Shaping a nanobody against a STAS domain-containing protein

The chemical problem at this site is that acidic, basic and hydrophobic side chains lie close together across helices, strands and loops. A binder has to bury nonpolar surface without stranding a charge or meeting one of the same sign. The target is a STAS domain-containing protein from Propionibacteriales, possibly a single domain of it, and the binder is a 124-residue nanobody. All structures and binding effects here are computed, and none is measured in a laboratory.

Target sequence: MSEQDRRLWHVTLTVAGDTVEPMLLRGALSRLREERPFIDTVEFTQNSAELQFWDEGAAMLDVASLALRLWSEHRESAGLPNWETVGLEVVEKSVRDTRGGVRSDQLTAPAPHPFHL

Starting nanobody: QVKLEESGGGSVQTGGSLRLTCAASGRTSSNYAMGWFRQAPGKEREFVSGIGSSGDPFGYADSVKGRFTISRDNAKNTVDLQMNSLKPEDTAIYYCAAARSAIGFSAKGGDGYWGQGTQVTVSS

Computed backbone of the complex, before any changes:
């Protein structure tokens, strides 16, 4: 018998809000990654953060709903700023690989360079 | 329901090796992300390593990187933690855990199933 189908999703979660000192934000994001070891990539500015990770699941909506709660569920434990989710992308690996991994924000005018965690 | 049973714990000297095995049983257990946490005396439980249902590791604690390797055999429904270059600081009860996806893993608990634990003791 073949194993059950498990679809692999790439998730990009974007949060933003009031300006926070970058070193304080770096500390909070480091604690978040310790609490949630699946988080792969973290980029941030003084007023925004972008988290990327892979997750397995049968349904895109299940992956999306868990991702949307990530920031708020860890706000107090990790010391995250009270920011809002302002973007979410969930794309299956096969589709993402076909697109070459290009993200829509790479097509905009020059923006401030993010910090990397 | 998923049931988890750890084995392979024991006592070794510093520099030694142990291999822990977590056997999972229950309907659809091969669809779960699985991994290991540990708890030393007087300390909080900490994440050690995790592996997705596809067999790809999703993380290692900094304190074990390069020394521990997680692997998975879905045909046997087992997850192994190969522990090399053991140190006294690795002394702990090691718990196997399973969750529906990697997002469900949390150092402070979360959704999922836990084993009873297996003792690892590393003497100097």
């Amino acid at each position: 018998m073949s194993e059950q189908d498990r679809r692999l999703w790439h998730v990009t979660l974007t949060v933003a809000g009031d300006t926070v000192e970058p070193m304080l934000l770096r500390g909070a994001l480091s604690r978040l990654r310790e609490e949630r070891p699946f988080i792969d990539t973290v980029e941030f500015t003084q007023n925004s953060a972008e988290l990327q990770f892979w997750d397995e699941g049968a349904a895109m909506l299940d992956v999306a709903s868990l991702a949307l709660r990530l920031w708020s569920e860890h706000r107090e434990s990790a010391g995250l700023p009270n920011w809002e989710t302002v973007g979410l992308e969930v794309v299956e690996k096969s589709v993402r690989d076909t697109r070459g991994g290009v993200r829509s924000d790479q097509l905009t005018a020059p923006a401030p360079h993010p910090f990397h965690l | 329901q998923v049931k988890l049973e750890e084995s392979g714990g024991g006592s070794v000297q510093t520099g030694g090796s142990l291999r822990l095995t977590c056997a999972a049983s229950g309907r659809t257990s091969s669809n779960y992300a699985m991994g290991w946490f540990r708890q030393a005396p007087g300390k909080e439980r900490e994440f050690v390593s995790g592996i997705g249902s596809s067999g790809d590791p999703f993380g290692y604690a900094d304190s074990v990187k390069g020394r521990f390797t997680i692997s998975r055999d879905n045909a046997k429904n087992t997850v192994d933690l190969q522990m090399n270059s053991l140190k006294p600081e690795d002394t702990a009860i090691y718990y196997c855990a399973a969750a529906r996806s990697a997002i469900g893993f949390s150092a402070k608990g979360g959704d999922g199933y836990w084993g009873q634990g297996t003792q690892v003791t590393v003497s100097s």

Numbering is sequential along each chain and follows no antibody scheme. Mutations are always in the nanobody, and each mutant is compared with the parent, the best design up to that point.

1. With I103L, in CDR3, predicted affinity for the target improves. The starting design has no reliable binding mode, whereas L103 settles against target F38, F53 and D55. The two side chains are isomers, so the gain probably comes from shape. The mutant becomes the parent.

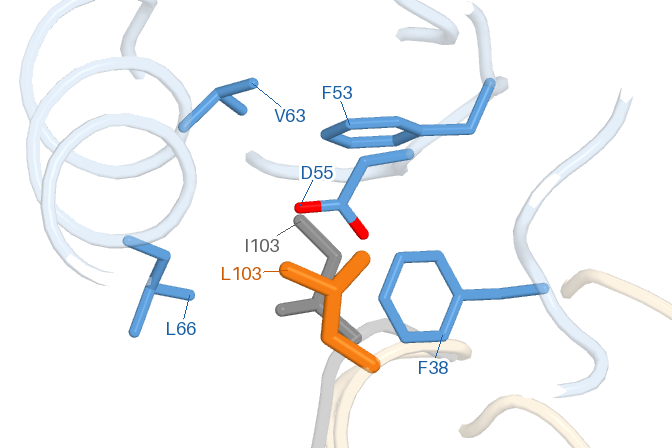
I103L beside target F38, F53, D55, V63 and L66, with the old side chain gray, the new one orange and target residues blue. These views use one predicted model apiece and draw its polar contacts as dashes; only those that persist from model to model count as bonds in the text.

2. A107I, also in CDR3, yields a binder predicted to grip less firmly than the parent. A107 lies against target E35, and their backbones share a hydrogen bond. With isoleucine the complex has no dependable geometry, perhaps because this arrangement leaves little room for a larger group. Alanine stays.

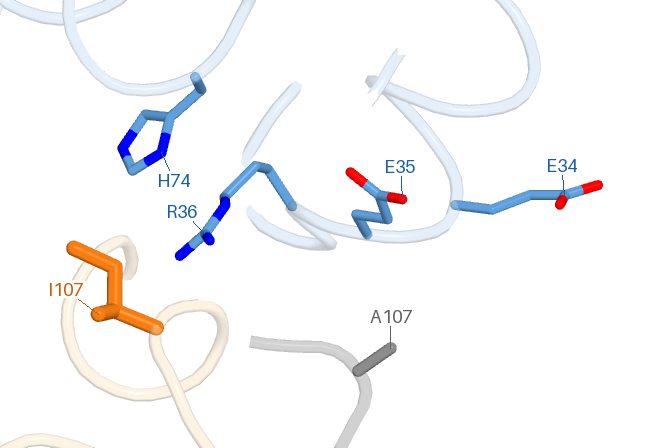
A107I laid onto the earlier design's pose, near target E34, E35, R36 and H74.

3. Once A102I/S106F is introduced in CDR3, the nanobody becomes a much tighter binder in the model. A102 only grazes target F38, W54 and D55, and S106 only grazes target E35, R36 and P37. Now I102 rests on target F38, D55 and E56, with a backbone hydrogen bond to D55, while F106 lies against target R36 and F38.

The binder also shifts. Its L103 reaches target A67 and makes a backbone hydrogen bond to target D55, although its N31 loses packing with target R6, its S54 loses hydrogen bonds to target E56, and its D62 approaches the like-charged target E34. Enclosing target F38 in hydrophobic groups plausibly outweighs these costs, but neither mutation can be credited alone. Both are carried forward.

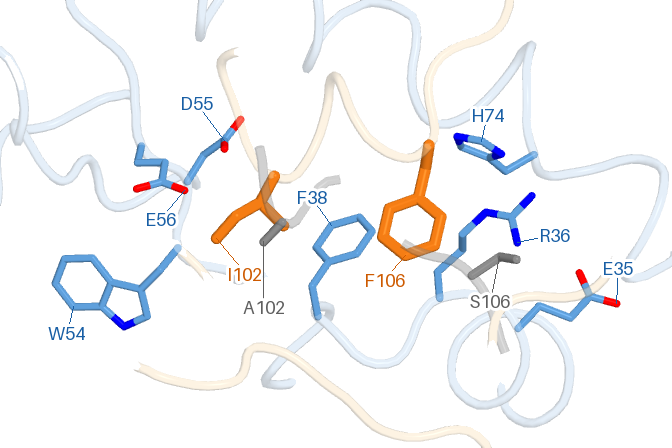
A102I/S106F with target E35, R36, F38, W54, D55, E56 and H74.

4. For L103W, the computed verdict is a severely impaired binder. L103 is surrounded by target F38, F53, D55, L66 and A67, and with tryptophan no credible complex emerges. The indole is probably too large for that pocket.

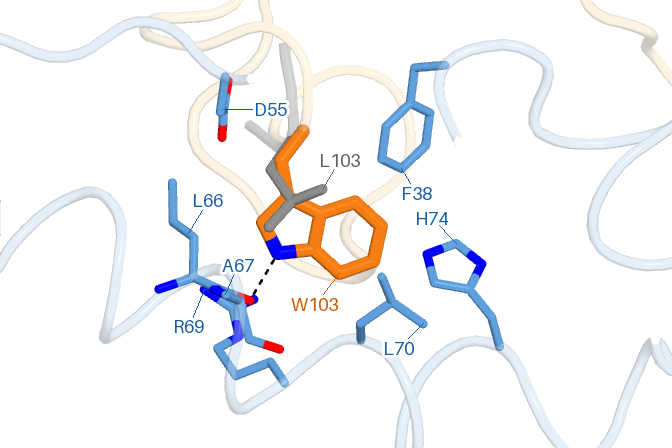
L103W among target F38, D55, L66, A67, R69, L70 and H74.

5. With F58L, in CDR2, predicted affinity falls. F58 lies against target F38, while leucine merely brushes target P37. Binder F106 gains contact with P37 and binder D111 forms a salt bridge with target R69, but these apparently cannot replace the contact between aromatic rings.

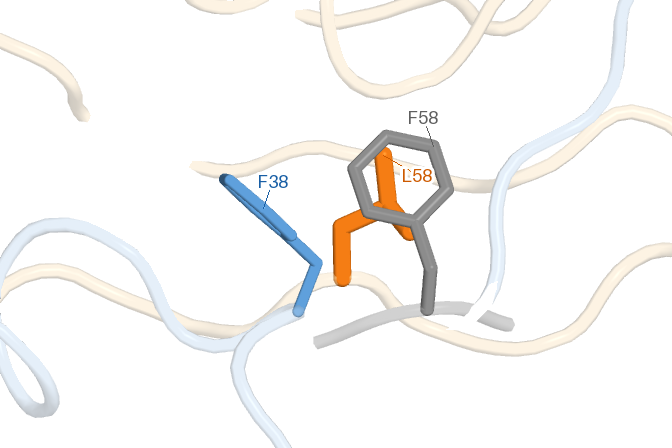
F58L next to target F38.

6. S53G/L103F yields a binder expected to hold the target far less firmly. In the parent, S53 of CDR2 hydrogen-bonds to target R6 and E56, and L103 fills its pocket. The mutant has no convincing placement. A lost hydroxyl and a bulky ring are both plausible causes, and the double mutant cannot separate them.

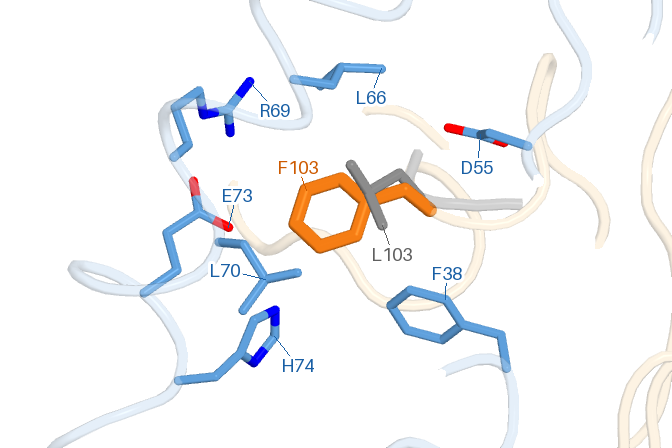
L103F among target F38, D55, L66, R69, L70, E73 and H74.

7. Once S54K is introduced in CDR2, the nanobody is predicted to bind about as tightly as before. S54 hardly meets target R6 and E56, whereas lysine lies along R6 and hydrogen-bonds to its backbone. Binder N31 also gains a backbone hydrogen bond to R6, but binder R100 comes near that arginine's positive charge. These effects may cancel, and the parent is retained.

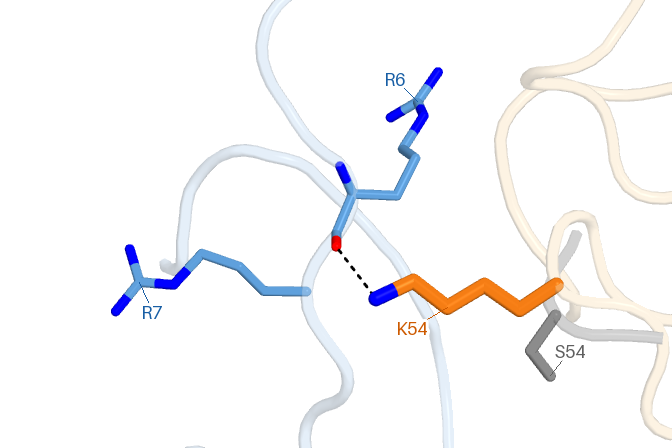
S54K beside target R6 and R7.

8. S53D comes out of the calculation as an impaired binder. Aspartate keeps the backbone hydrogen bond to target E56, but loses serine's side-chain bond to it and the backbone bond to target R6. A carboxylate now faces a carboxylate, so repulsion probably adds to the loss.

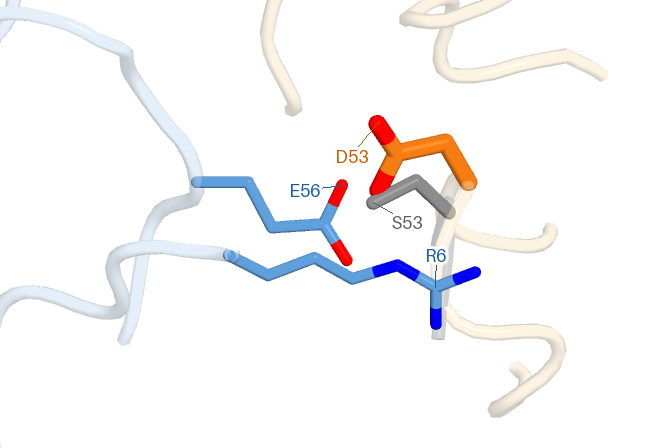
S53D with target R6 and E56.

9. With I102D, predicted affinity drops sharply. I102 covers target F38, D55 and E56, and the aspartate mutant has no well-defined binding mode. The likely reason is that it removes nonpolar surface from an aromatic ring and puts a negative charge beside two others.

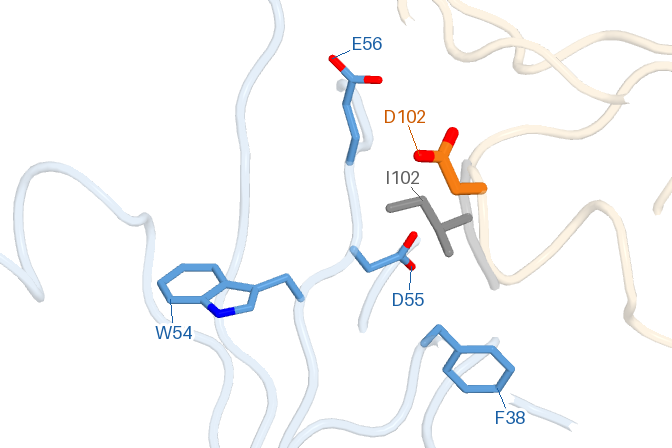
I102D near target F38, W54, D55 and E56.

10. G59Q, in CDR2, yields a binder whose modelled grip is much weaker. Glycine scarcely reaches target P37, while glutamine lies against it and hydrogen-bonds to its backbone. Binder F106 also gains contact with P37, and binder D62 no longer sits near target E34. These changes look favorable and do not explain the result.

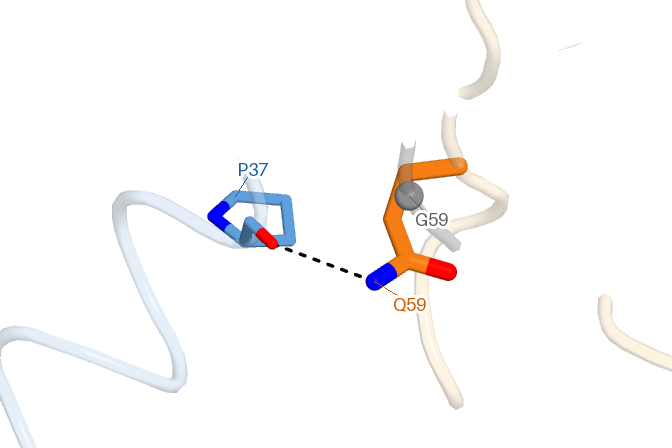
G59Q beside target P37.

11. Once F106Y is introduced, the nanobody becomes a weaker binder by prediction. Tyrosine lies against target R36 and F38 just as phenylalanine does. Binder D111 gains a salt bridge with target R69, and binder K108 loses a hydrogen bond to the backbone of target E73. The contacts give no clear cause, though the added hydroxyl may be costly to bury.

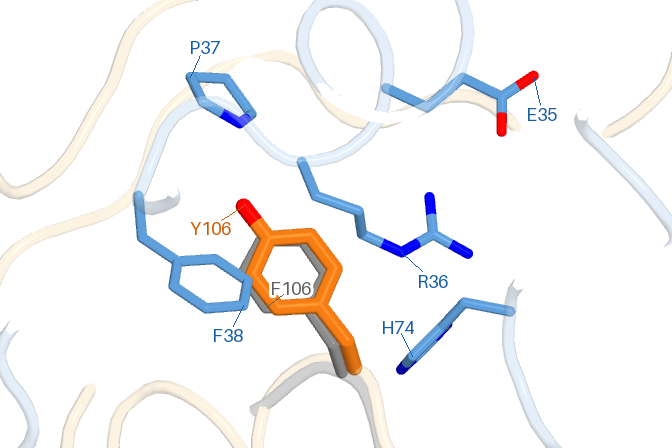
F106Y with target E35, R36, P37, F38 and H74.

12. For S53E, the computed verdict is an impaired binder. The longer side chain rests on target R6 and the backbone bond to target E56 survives, but serine's other hydrogen bonds are gone. As with aspartate, an acid beside E56 is the probable liability.

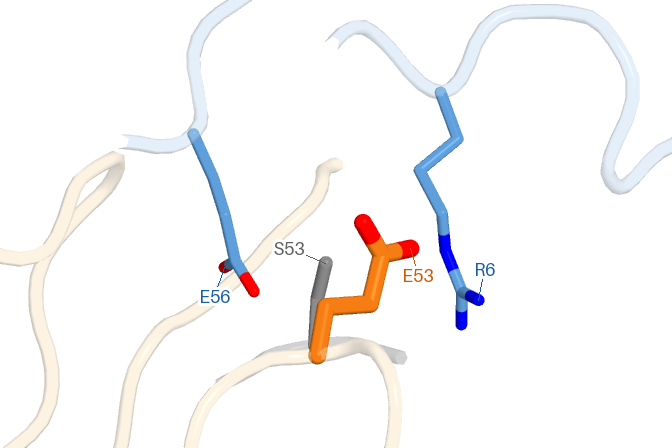
S53E with target R6 and E56.

13. With F58S/L103A, predicted affinity worsens greatly. S58 only skims target P37 and F38. A103 keeps target F38 and L66 and its backbone bond to target D55, but no longer packs against target F53, D55 or A67. Binder I102 also loses packing with target D55 and E56, while binder F106 gains a backbone bond to target H74. The hydrophobic cluster appears hollowed out, though each mutation's share is unknown.

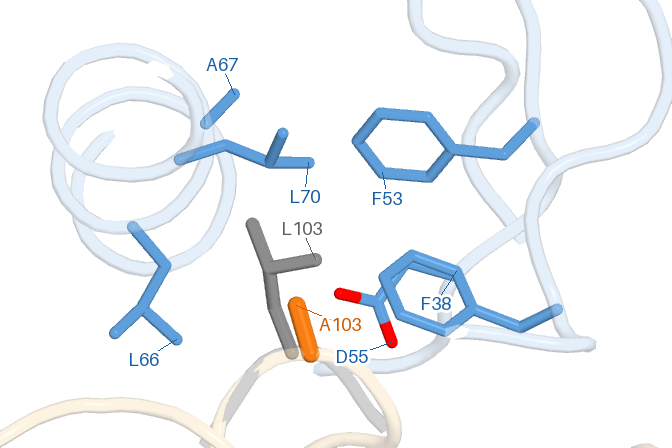
L103A among target F38, F53, D55, L66, A67 and L70.

14. S54Q yields a binder predicted to grip about as firmly as the parent. Where serine makes little contact, glutamine hydrogen-bonds to the backbone of target R6, and binder N31 comes to rest against R6. As with lysine, the extra contacts seem to be worth little, so serine stays.

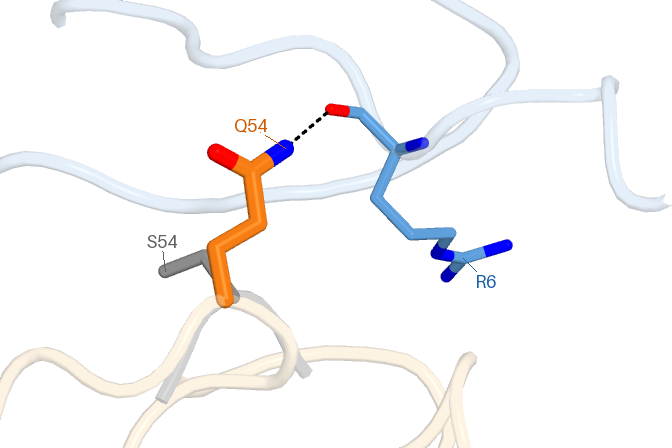
S54Q beside target R6.

15. Once L103V is introduced, modelled binding is neither clearly tighter nor weaker. Valine gives up target A67 but keeps the packing with target F38, F53, D55 and L66 and the backbone bond to D55. Binder S101 adds a hydrogen bond to D55. The pocket seems to tolerate a somewhat smaller aliphatic group, and leucine is retained.

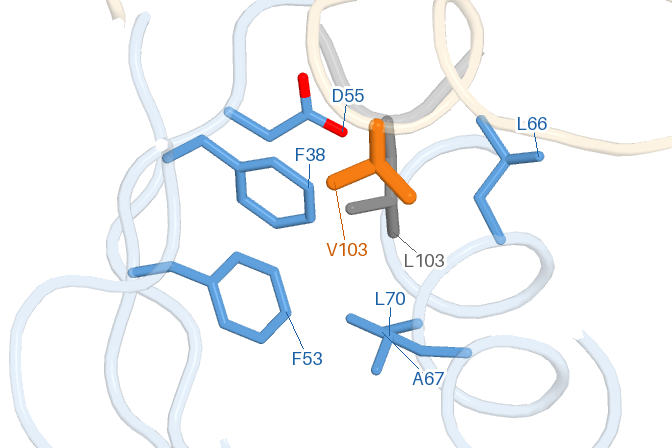
L103V among target F38, F53, D55, L66, A67 and L70.

16. For A107I on the present parent, the computed verdict is an improved binder. A107 now sits just within reach of target L66, R69 and E73, and isoleucine packs against all of these and target L70. Binder F106 gains a backbone bond to target H74, while binder I102 loses packing with target E56 and binder K108 loses a hydrogen bond to the backbone of target E73. This mutation hurt in mutant 2, when position 107 faced target E35. The shift in mutant 3 has apparently brought it to a helical surface with room to fill, and this time it is kept.

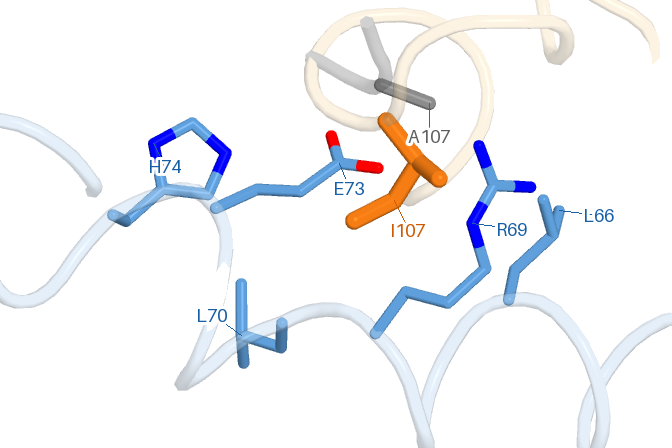
A107I with target L66, R69, L70, E73 and H74.

The best design overall is A102I/L103/S106F/A107I, with L103 supplied by the initial I103L. It is predicted to bind far better than the starting nanobody, through a confidently modelled interface.

Final nanobody: QVKLEESGGGSVQTGGSLRLTCAASGRTSSNYAMGWFRQAPGKEREFVSGIGSSGDPFGYADSVKGRFTISRDNAKNTVDLQMNSLKPEDTAIYYCAAARSILGFFIKGGDGYWGQGTQVTVSS

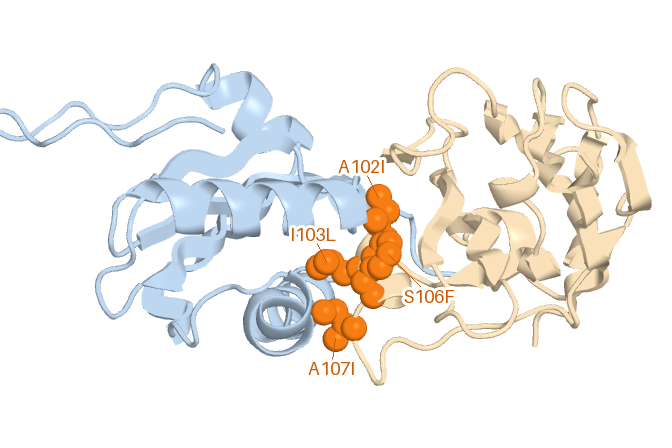
The whole final complex, with the target pale blue, the binder pale orange and the side chains that differ from the start as orange spheres.

For this target, the predictions favor a hydrophobic cluster around its F38, extending onto the helix that carries its L66 and L70. On the binder, that means isoleucine at 102, leucine or valine at 103, phenylalanine at 58 and 106, and isoleucine at 107 once that position faces the helix. Backbone hydrogen bonds from binder 102 and 103 to target D55 accompany this packing. Serine suits binder 53, where it hydrogen-bonds to target E56, and glycine is preferred to glutamine at 59, while 54 accepts lysine or glutamine without benefit. The predictions argue against acids at binder 53 or 102, which face target D55 or E56, and against a bulky aromatic at 103, a smaller side chain at 58 or an added hydroxyl at 106.